User: The target is a helix-turn-helix protein from Alphaproteobacteria: MISIEQIRAARGLLGWSQTDLAEAAGRSLPTIKRLERESDDGSAVSEDVRDAVRAALEKAGVEFIPENGGGAGVRMRKRKR

The starting antibody Fv, numbered sequentially along each chain, is: VH: QVQLQESGPGLVKPSETLSLTCTVSGFSVGSANWHWVRQAPGKGLEWLGVIYRDGITDYNTPFTSRLTISVDTSKNQFSLKLSSVTAADTAVYYCARLPTLGPQHWGQGTLVTVSS VL: EIVLTQSPDFQSVTPKEKVTITCRASQSIGRHLHWYQQKPDQSPKLLIKHASELESGIPSRFSGSGSGTDFTLTINSLEAEDAATYYCQQYDDTPFTFGQGTKLEIK

All structures and binding effects here come from computation rather than measurement. What does light-chain H32K do?

Reply: The modelled interface deteriorates sharply. Light-chain His32, in CDR-L1, rests against target Ser17 and hydrogen-bonds to the backbone of target Gly15 and Ser17. With lysine, no reliable binding pose emerges, perhaps because a flexible, charged side chain cannot replace a ring against this loop.

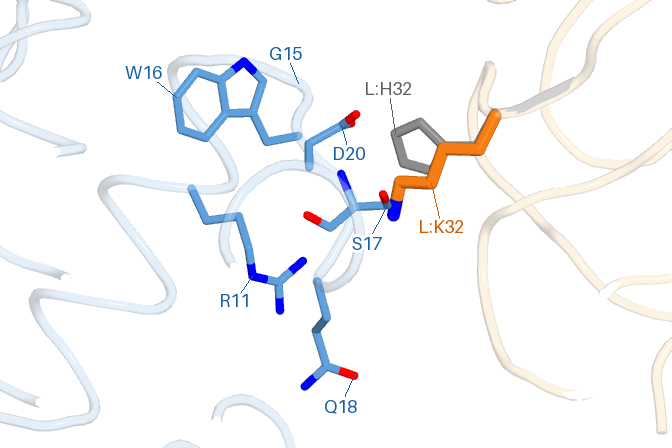
Light-chain H32K is overlaid on the parent pose, with the old side chain gray, the new one orange and target residues, including Gly15 and Ser17, blue. Dashes in these pictures mark polar contacts in a single prediction; the text follows the consensus of the predictions, so the two can differ.

User: What about heavy-chain T100H with light-chain D93W?

Reply: The modelled interface deteriorates badly, leaving no dependable pose. Heavy-chain Thr100 in CDR-H3 hydrogen-bonds to target Asp20 and Glu23, while light-chain Asp93 in CDR-L3 forms a salt bridge with target Lys33. Either bulky replacement could disrupt these polar contacts.

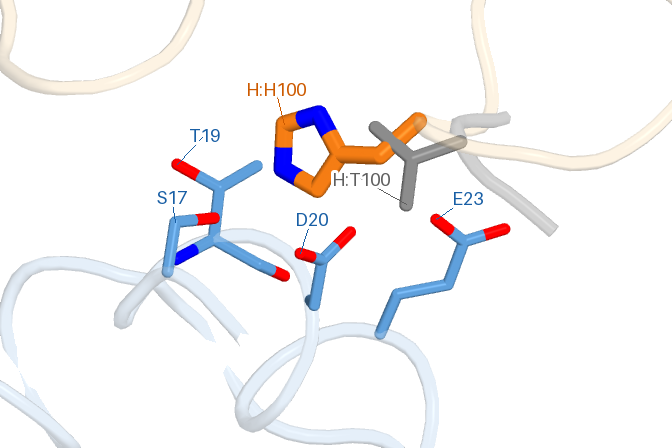
Heavy-chain T100H is overlaid on the parent pose near target Asp20 and Glu23.

User: And heavy-chain L101K with light-chain D93R?

Reply: Again the modelled interface deteriorates greatly, and the antibody's placement is uncertain. The mutations remove a heavy-chain leucine lying against target Glu23 and reverse the charge facing target Lys33. Repulsion there is plausible, though the two effects cannot be separated.

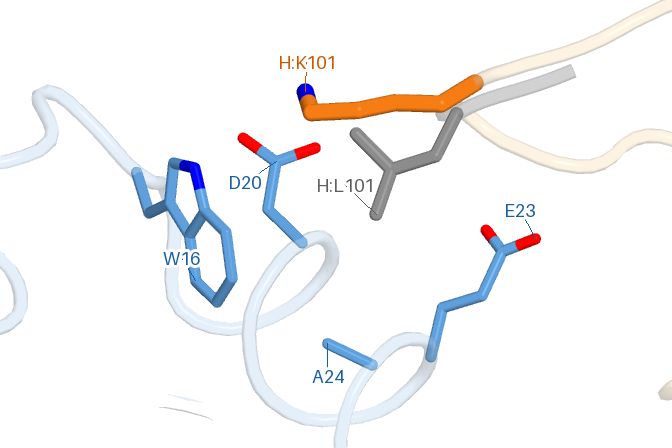
Heavy-chain L101K appears with target Trp16, Asp20 and Glu23.

User: How does heavy-chain I56G/L101I fare?

Reply: The modelled interface holds about level. In CDR-H2, glycine gives up the packing of heavy-chain Ile56 against target Ser28 and Pro30, while heavy-chain Ile101 only grazes target Glu23. Heavy-chain Asp54 settles against target Ser28, which may compensate.

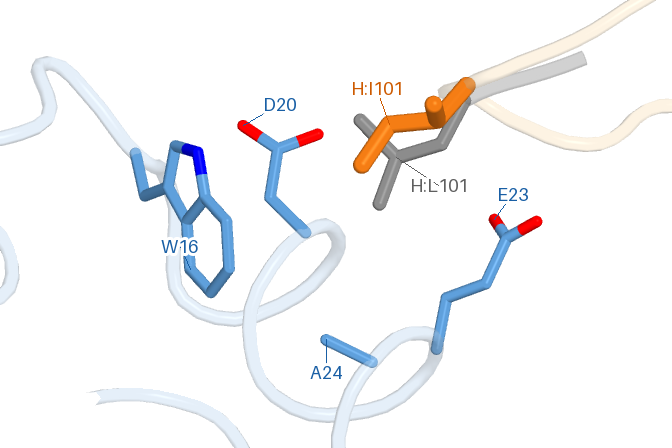
Heavy-chain L101I is shown beside target Asp20, Glu23 and Ala24.

User: What happens with heavy-chain D54F/T100L and light-chain D92E/D93S?

Reply: The modelled interface deteriorates severely, with no credible pose. Heavy-chain Asp54 and light-chain Asp92 hardly reach the target, so likelier causes are losing the heavy-chain Thr100 hydroxyl or the light-chain Asp93 charge.

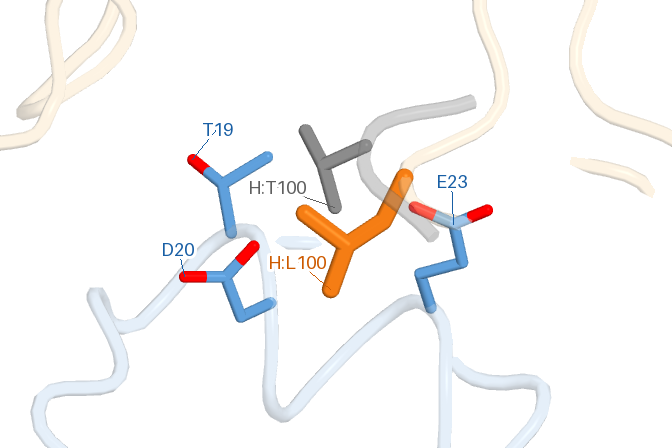
Heavy-chain T100L is overlaid on the parent pose beside target Thr19, Asp20 and Glu23.

User: What does heavy-chain L101H do alone?

Reply: It leaves the modelled interface essentially unchanged. Leucine's packing against target Glu23 gives way to a histidine hydrogen bond with target Asp20, apparently an even trade.

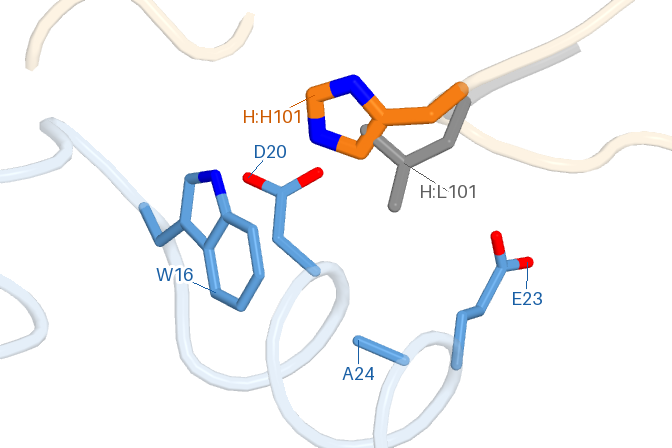
Heavy-chain L101H is drawn with target Asp20 and Glu23.

User: And light-chain Y91N?

Reply: The modelled interface is about as good as before. This CDR-L3 residue hydrogen-bonds to target Thr19 through its backbone, which asparagine also manages. Elsewhere, heavy-chain Arg97 gains a salt bridge to target Glu23, while hydrogen bonds from heavy-chain Thr100 to target Asp20 and from light-chain His32 to target Gly15 disappear. The parent sequence is still the starting one.

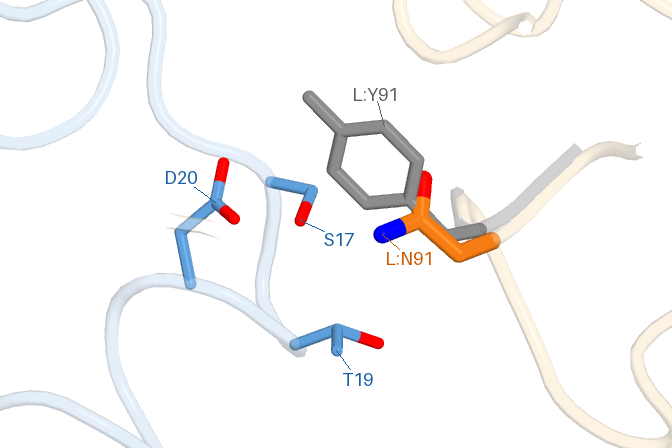
Light-chain Y91N appears beside target Ser17, Thr19 and Asp20.

User: What about heavy-chain P99Y?

Reply: The modelled interface improves, and this variant becomes the parent sequence. Proline scarcely reaches target Glu23, whereas tyrosine lies against it, and heavy-chain Asn33 gains a hydrogen bond to the same glutamate. The ring probably helps enclose this helix residue.

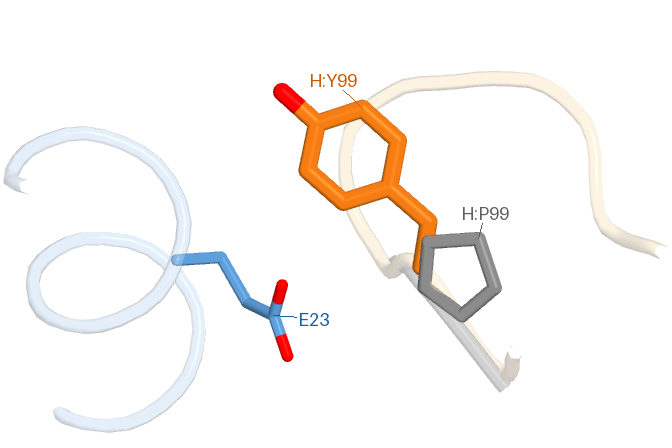
Heavy-chain P99Y is shown with target Glu23.

User: How about heavy-chain Y99R/T100K with light-chain R31S/T94S?

Reply: The modelled interface deteriorates steeply, and no pose is trustworthy. Both light-chain positions have little target contact, so suspicion falls on replacing heavy-chain Tyr99, against target Glu23, and heavy-chain Thr100, bonded to target Asp20. Positive charge near these acids is apparently not enough.

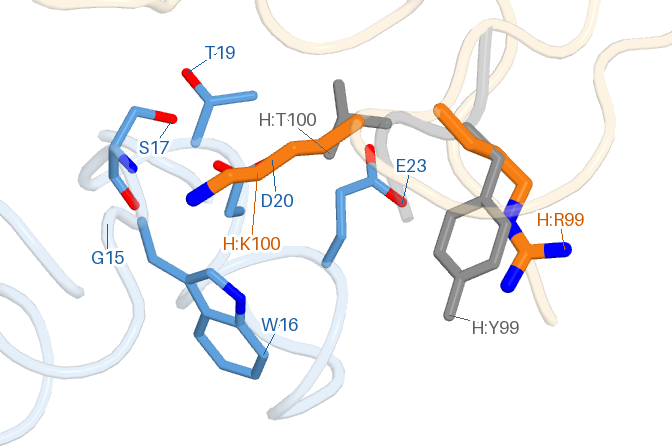
Heavy-chain Y99R/T100K is overlaid on the parent pose near target Asp20 and Glu23.

User: And heavy-chain Y52R with light-chain R31F?

Reply: Here too the modelled interface deteriorates drastically, without a settled pose. Heavy-chain Tyr52 lies across target Ser28, Leu29 and Pro30, a partly nonpolar patch that probably suits a ring better than arginine. Light-chain Arg31 has no consistent contact, although its mutation may contribute.

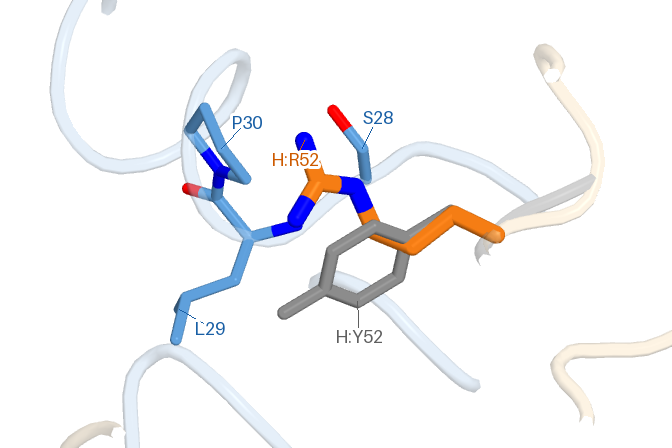
Heavy-chain Y52R is overlaid on the parent pose beside target Ser28, Leu29 and Pro30.

User: What does heavy-chain N33F/R53V/T100V/L101R do?

Reply: The modelled interface improves, and all four mutations enter the parent sequence. In CDR-H1, heavy-chain Phe33 trades a hydrogen bond to target Glu23 for packing across target Ala22, Glu23 and Gly26. Heavy-chain Val53 largely gives up arginine's contact with that glycine. Heavy-chain Val100 loses threonine's bond to target Asp20, but sits against target Glu23 and bonds to it through its own backbone.

Heavy-chain Arg101 keeps leucine's packing against target Trp16 and Asp20, adding a salt bridge to that aspartate and a hydrogen bond to the target Gly15 backbone. Broader packing and a well-placed charge may explain the gain, but no single mutation can be credited.

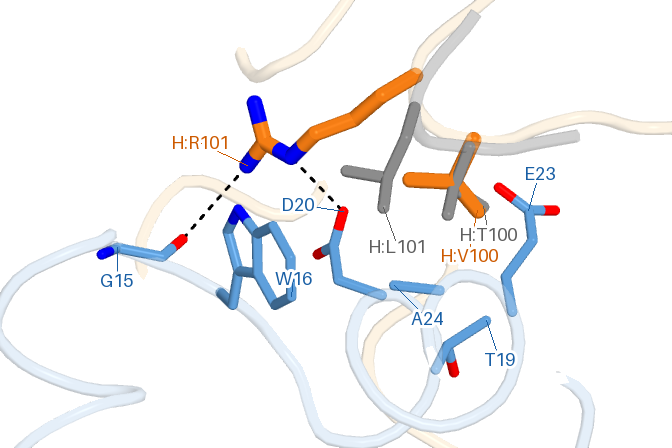
Heavy-chain T100V/L101R appears with target Gly15, Trp16, Asp20 and Glu23.

User: What about heavy-chain V100Y?

Reply: The modelled interface deteriorates sharply. Tyrosine leans on target Asp20 and loses valine's packing and backbone hydrogen bond with target Glu23. Heavy-chain Arg101 also loses its salt bridge, although light-chain His50 gains a bond to the target Gly15 backbone. The ring seems too large for this site.

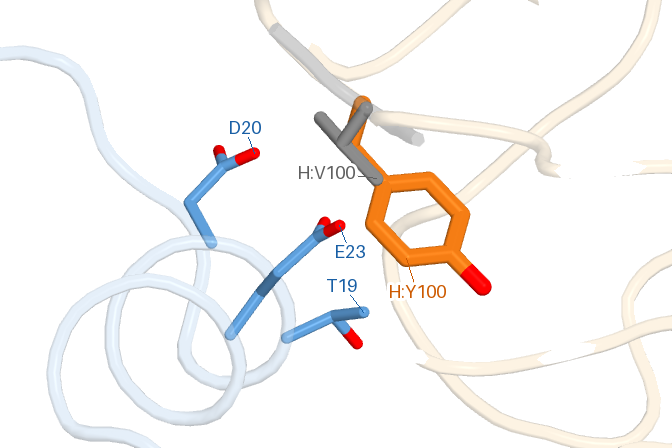
Heavy-chain V100Y is drawn beside target Thr19, Asp20 and Glu23.

User: And heavy-chain L98I/Y99F/V100I with light-chain D93S?

Reply: The modelled interface deteriorates greatly. The conservative heavy-chain mutations preserve their contacts with target Glu23. Light-chain Ser93, however, cannot form the salt bridge to target Lys33, and light-chain Thr94 leaves target Leu29. That points toward the light-chain mutation without isolating it.

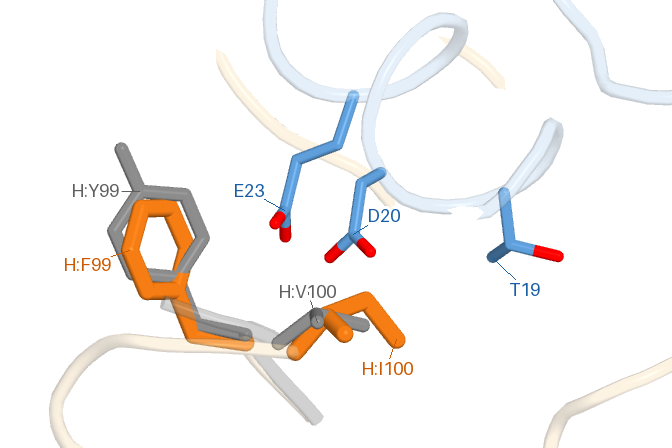
Heavy-chain Y99F/V100I is shown with target Thr19, Asp20 and Glu23.

User: How does heavy-chain D54N/Y99R fare?

Reply: The modelled interface deteriorates. Heavy-chain Asn54 only brushes the target, as aspartate does, while heavy-chain Arg99 keeps the packing against target Glu23 and even adds a salt bridge. The contacts do not explain the decline.

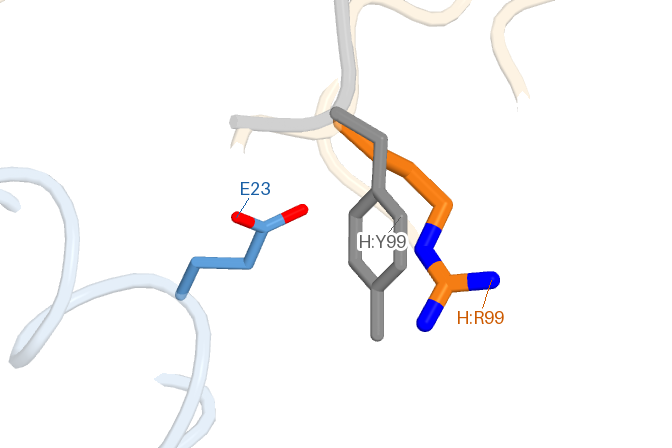
Heavy-chain Y99R appears beside target Glu23.

User: What about heavy-chain D54L with light-chain D93Q?

Reply: With this pair, the modelled interface deteriorates badly. Heavy-chain position 54 stays peripheral, but light-chain Gln93 loses the salt bridge to target Lys33 and finds no lasting contact. The missing charge is the likelier cause.

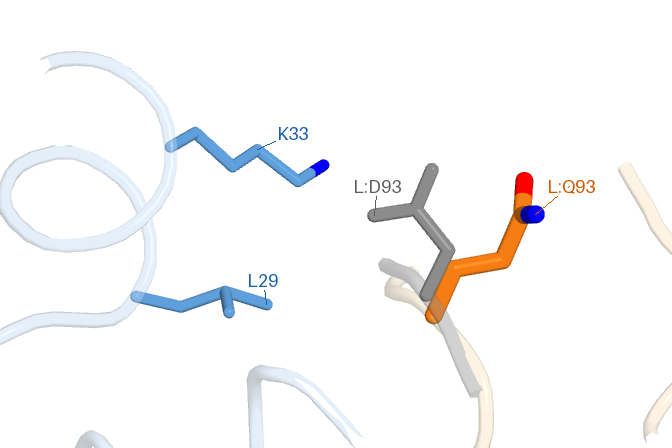
Light-chain D93Q is drawn with target Leu29 and Lys33.

User: What does light-chain H32F do?

Reply: The modelled interface stays about level, so the parent sequence is kept. Phenylalanine exchanges histidine's hydrogen bonds to the target backbone for packing across target Trp16 and Ser17. Light-chain Thr94 and Phe96 lose contact with target Leu29 and Thr19, respectively.

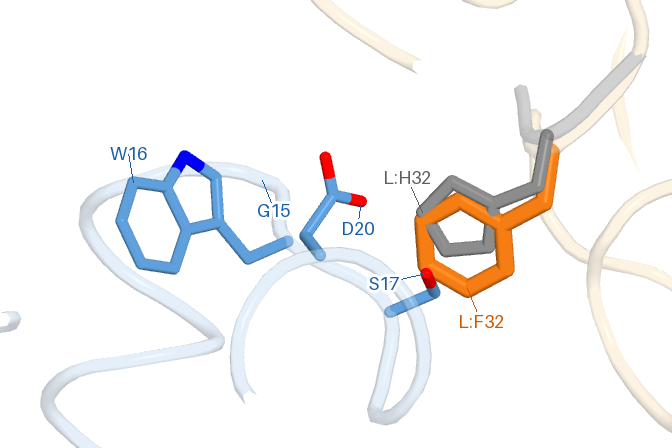
Light-chain H32F is shown beside target Gly15, Trp16 and Ser17.

User: And heavy-chain Y99P together with light-chain H32F?

Reply: The modelled interface improves, making this the parent sequence. Light-chain Phe32 packs as it does alone, with the same losses nearby, and the restored proline hardly meets target Glu23. However, heavy-chain Asp54 now hydrogen-bonds to target Ser28, and light-chain Phe96 rests on target Leu29.

Since light-chain H32F alone is neutral, proline appears to make the difference here. Tyrosine is favored in the starting sequence, so proline's rigidity may help only once the surrounding residues have changed.

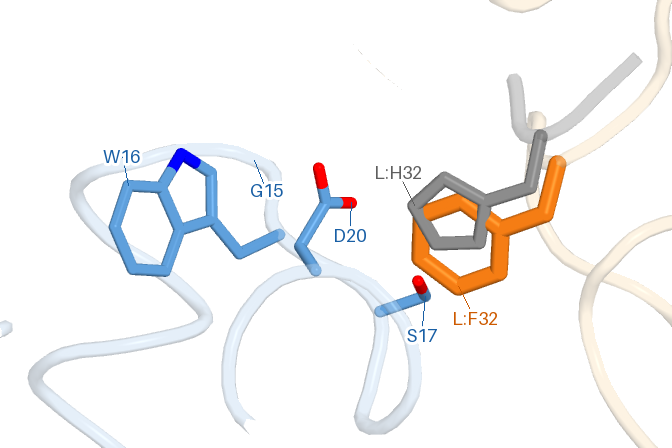
Light-chain H32F appears with target Trp16, Ser17 and Asp20.

User: What happens with heavy-chain V100P/R101Y?

Reply: The modelled interface deteriorates severely. Proline touches target Asp20 but lacks an amide hydrogen, probably explaining the lost backbone bond to target Glu23. Tyrosine lies against target Trp16 and Asp20 without arginine's salt bridge or bond to target Gly15. Heavy-chain CDR-H2 also loses contacts with target Ser28 and Pro30.

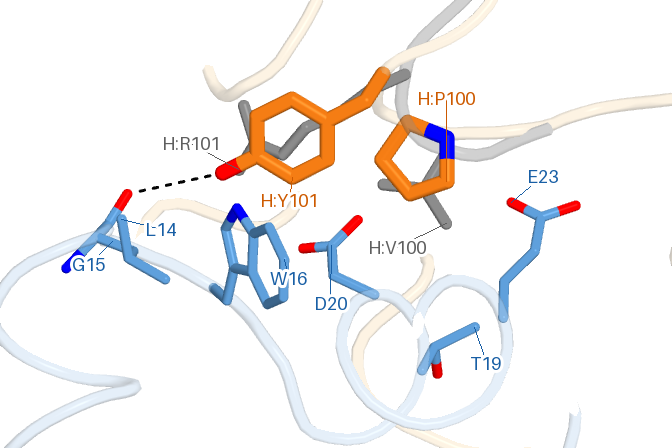
Heavy-chain V100P/R101Y is drawn with target Gly15, Trp16, Asp20 and Glu23.

User: Which sequence is best overall?

Reply: The variant carrying heavy-chain N33F/R53V/T100V/L101R and light-chain H32F: VH: QVQLQESGPGLVKPSETLSLTCTVSGFSVGSAFWHWVRQAPGKGLEWLGVIYVDGITDYNTPFTSRLTISVDTSKNQFSLKLSSVTAADTAVYYCARLPVRGPQHWGQGTLVTVSS VL: EIVLTQSPDFQSVTPKEKVTITCRASQSIGRFLHWYQQKPDQSPKLLIKHASELESGIPSRFSGSGSGTDFTLTINSLEAEDAATYYCQQYDDTPFTFGQGTKLEIK

Its modelled interface improves greatly over the start and is predicted with moderate confidence.

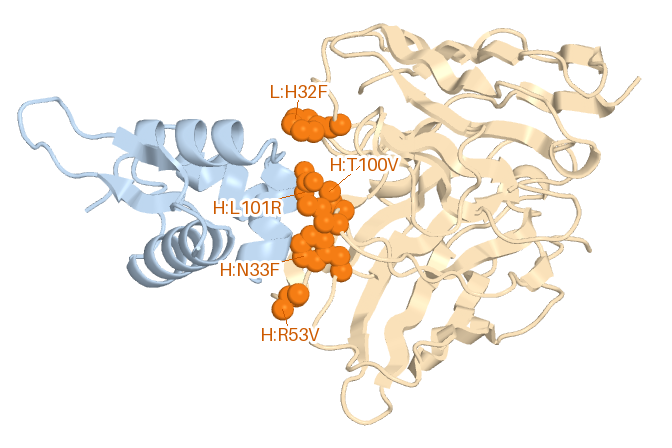
The whole final complex shows the target pale blue, the binder pale orange and side chains differing from the start as orange spheres.

User: What does this target want from a binder?

Reply: The predictions favor two opposite charges: heavy-chain Arg101 facing target Asp20, and light-chain Asp93 facing target Lys33. Every variant replacing light-chain Asp93 fares far worse, though each carries other mutations too.

They also favor rings at heavy-chain 33 against target Ala22 and Glu23, at heavy-chain 52 across target Ser28 to Pro30, and at light-chain 32 beside target Ser17. Heavy-chain 100 does best with a compact valine or threonine whose backbone can bond to target Glu23. Light-chain 91 bonds to target Thr19 through its backbone and accepts tyrosine or asparagine, while the choice of proline or tyrosine at heavy-chain 99 depends on context.

The predictions argue against bulk at heavy-chain 100 and lysine at light-chain 32 and, less directly, against proline at heavy-chain 100 and arginine at heavy-chain 52 or 99.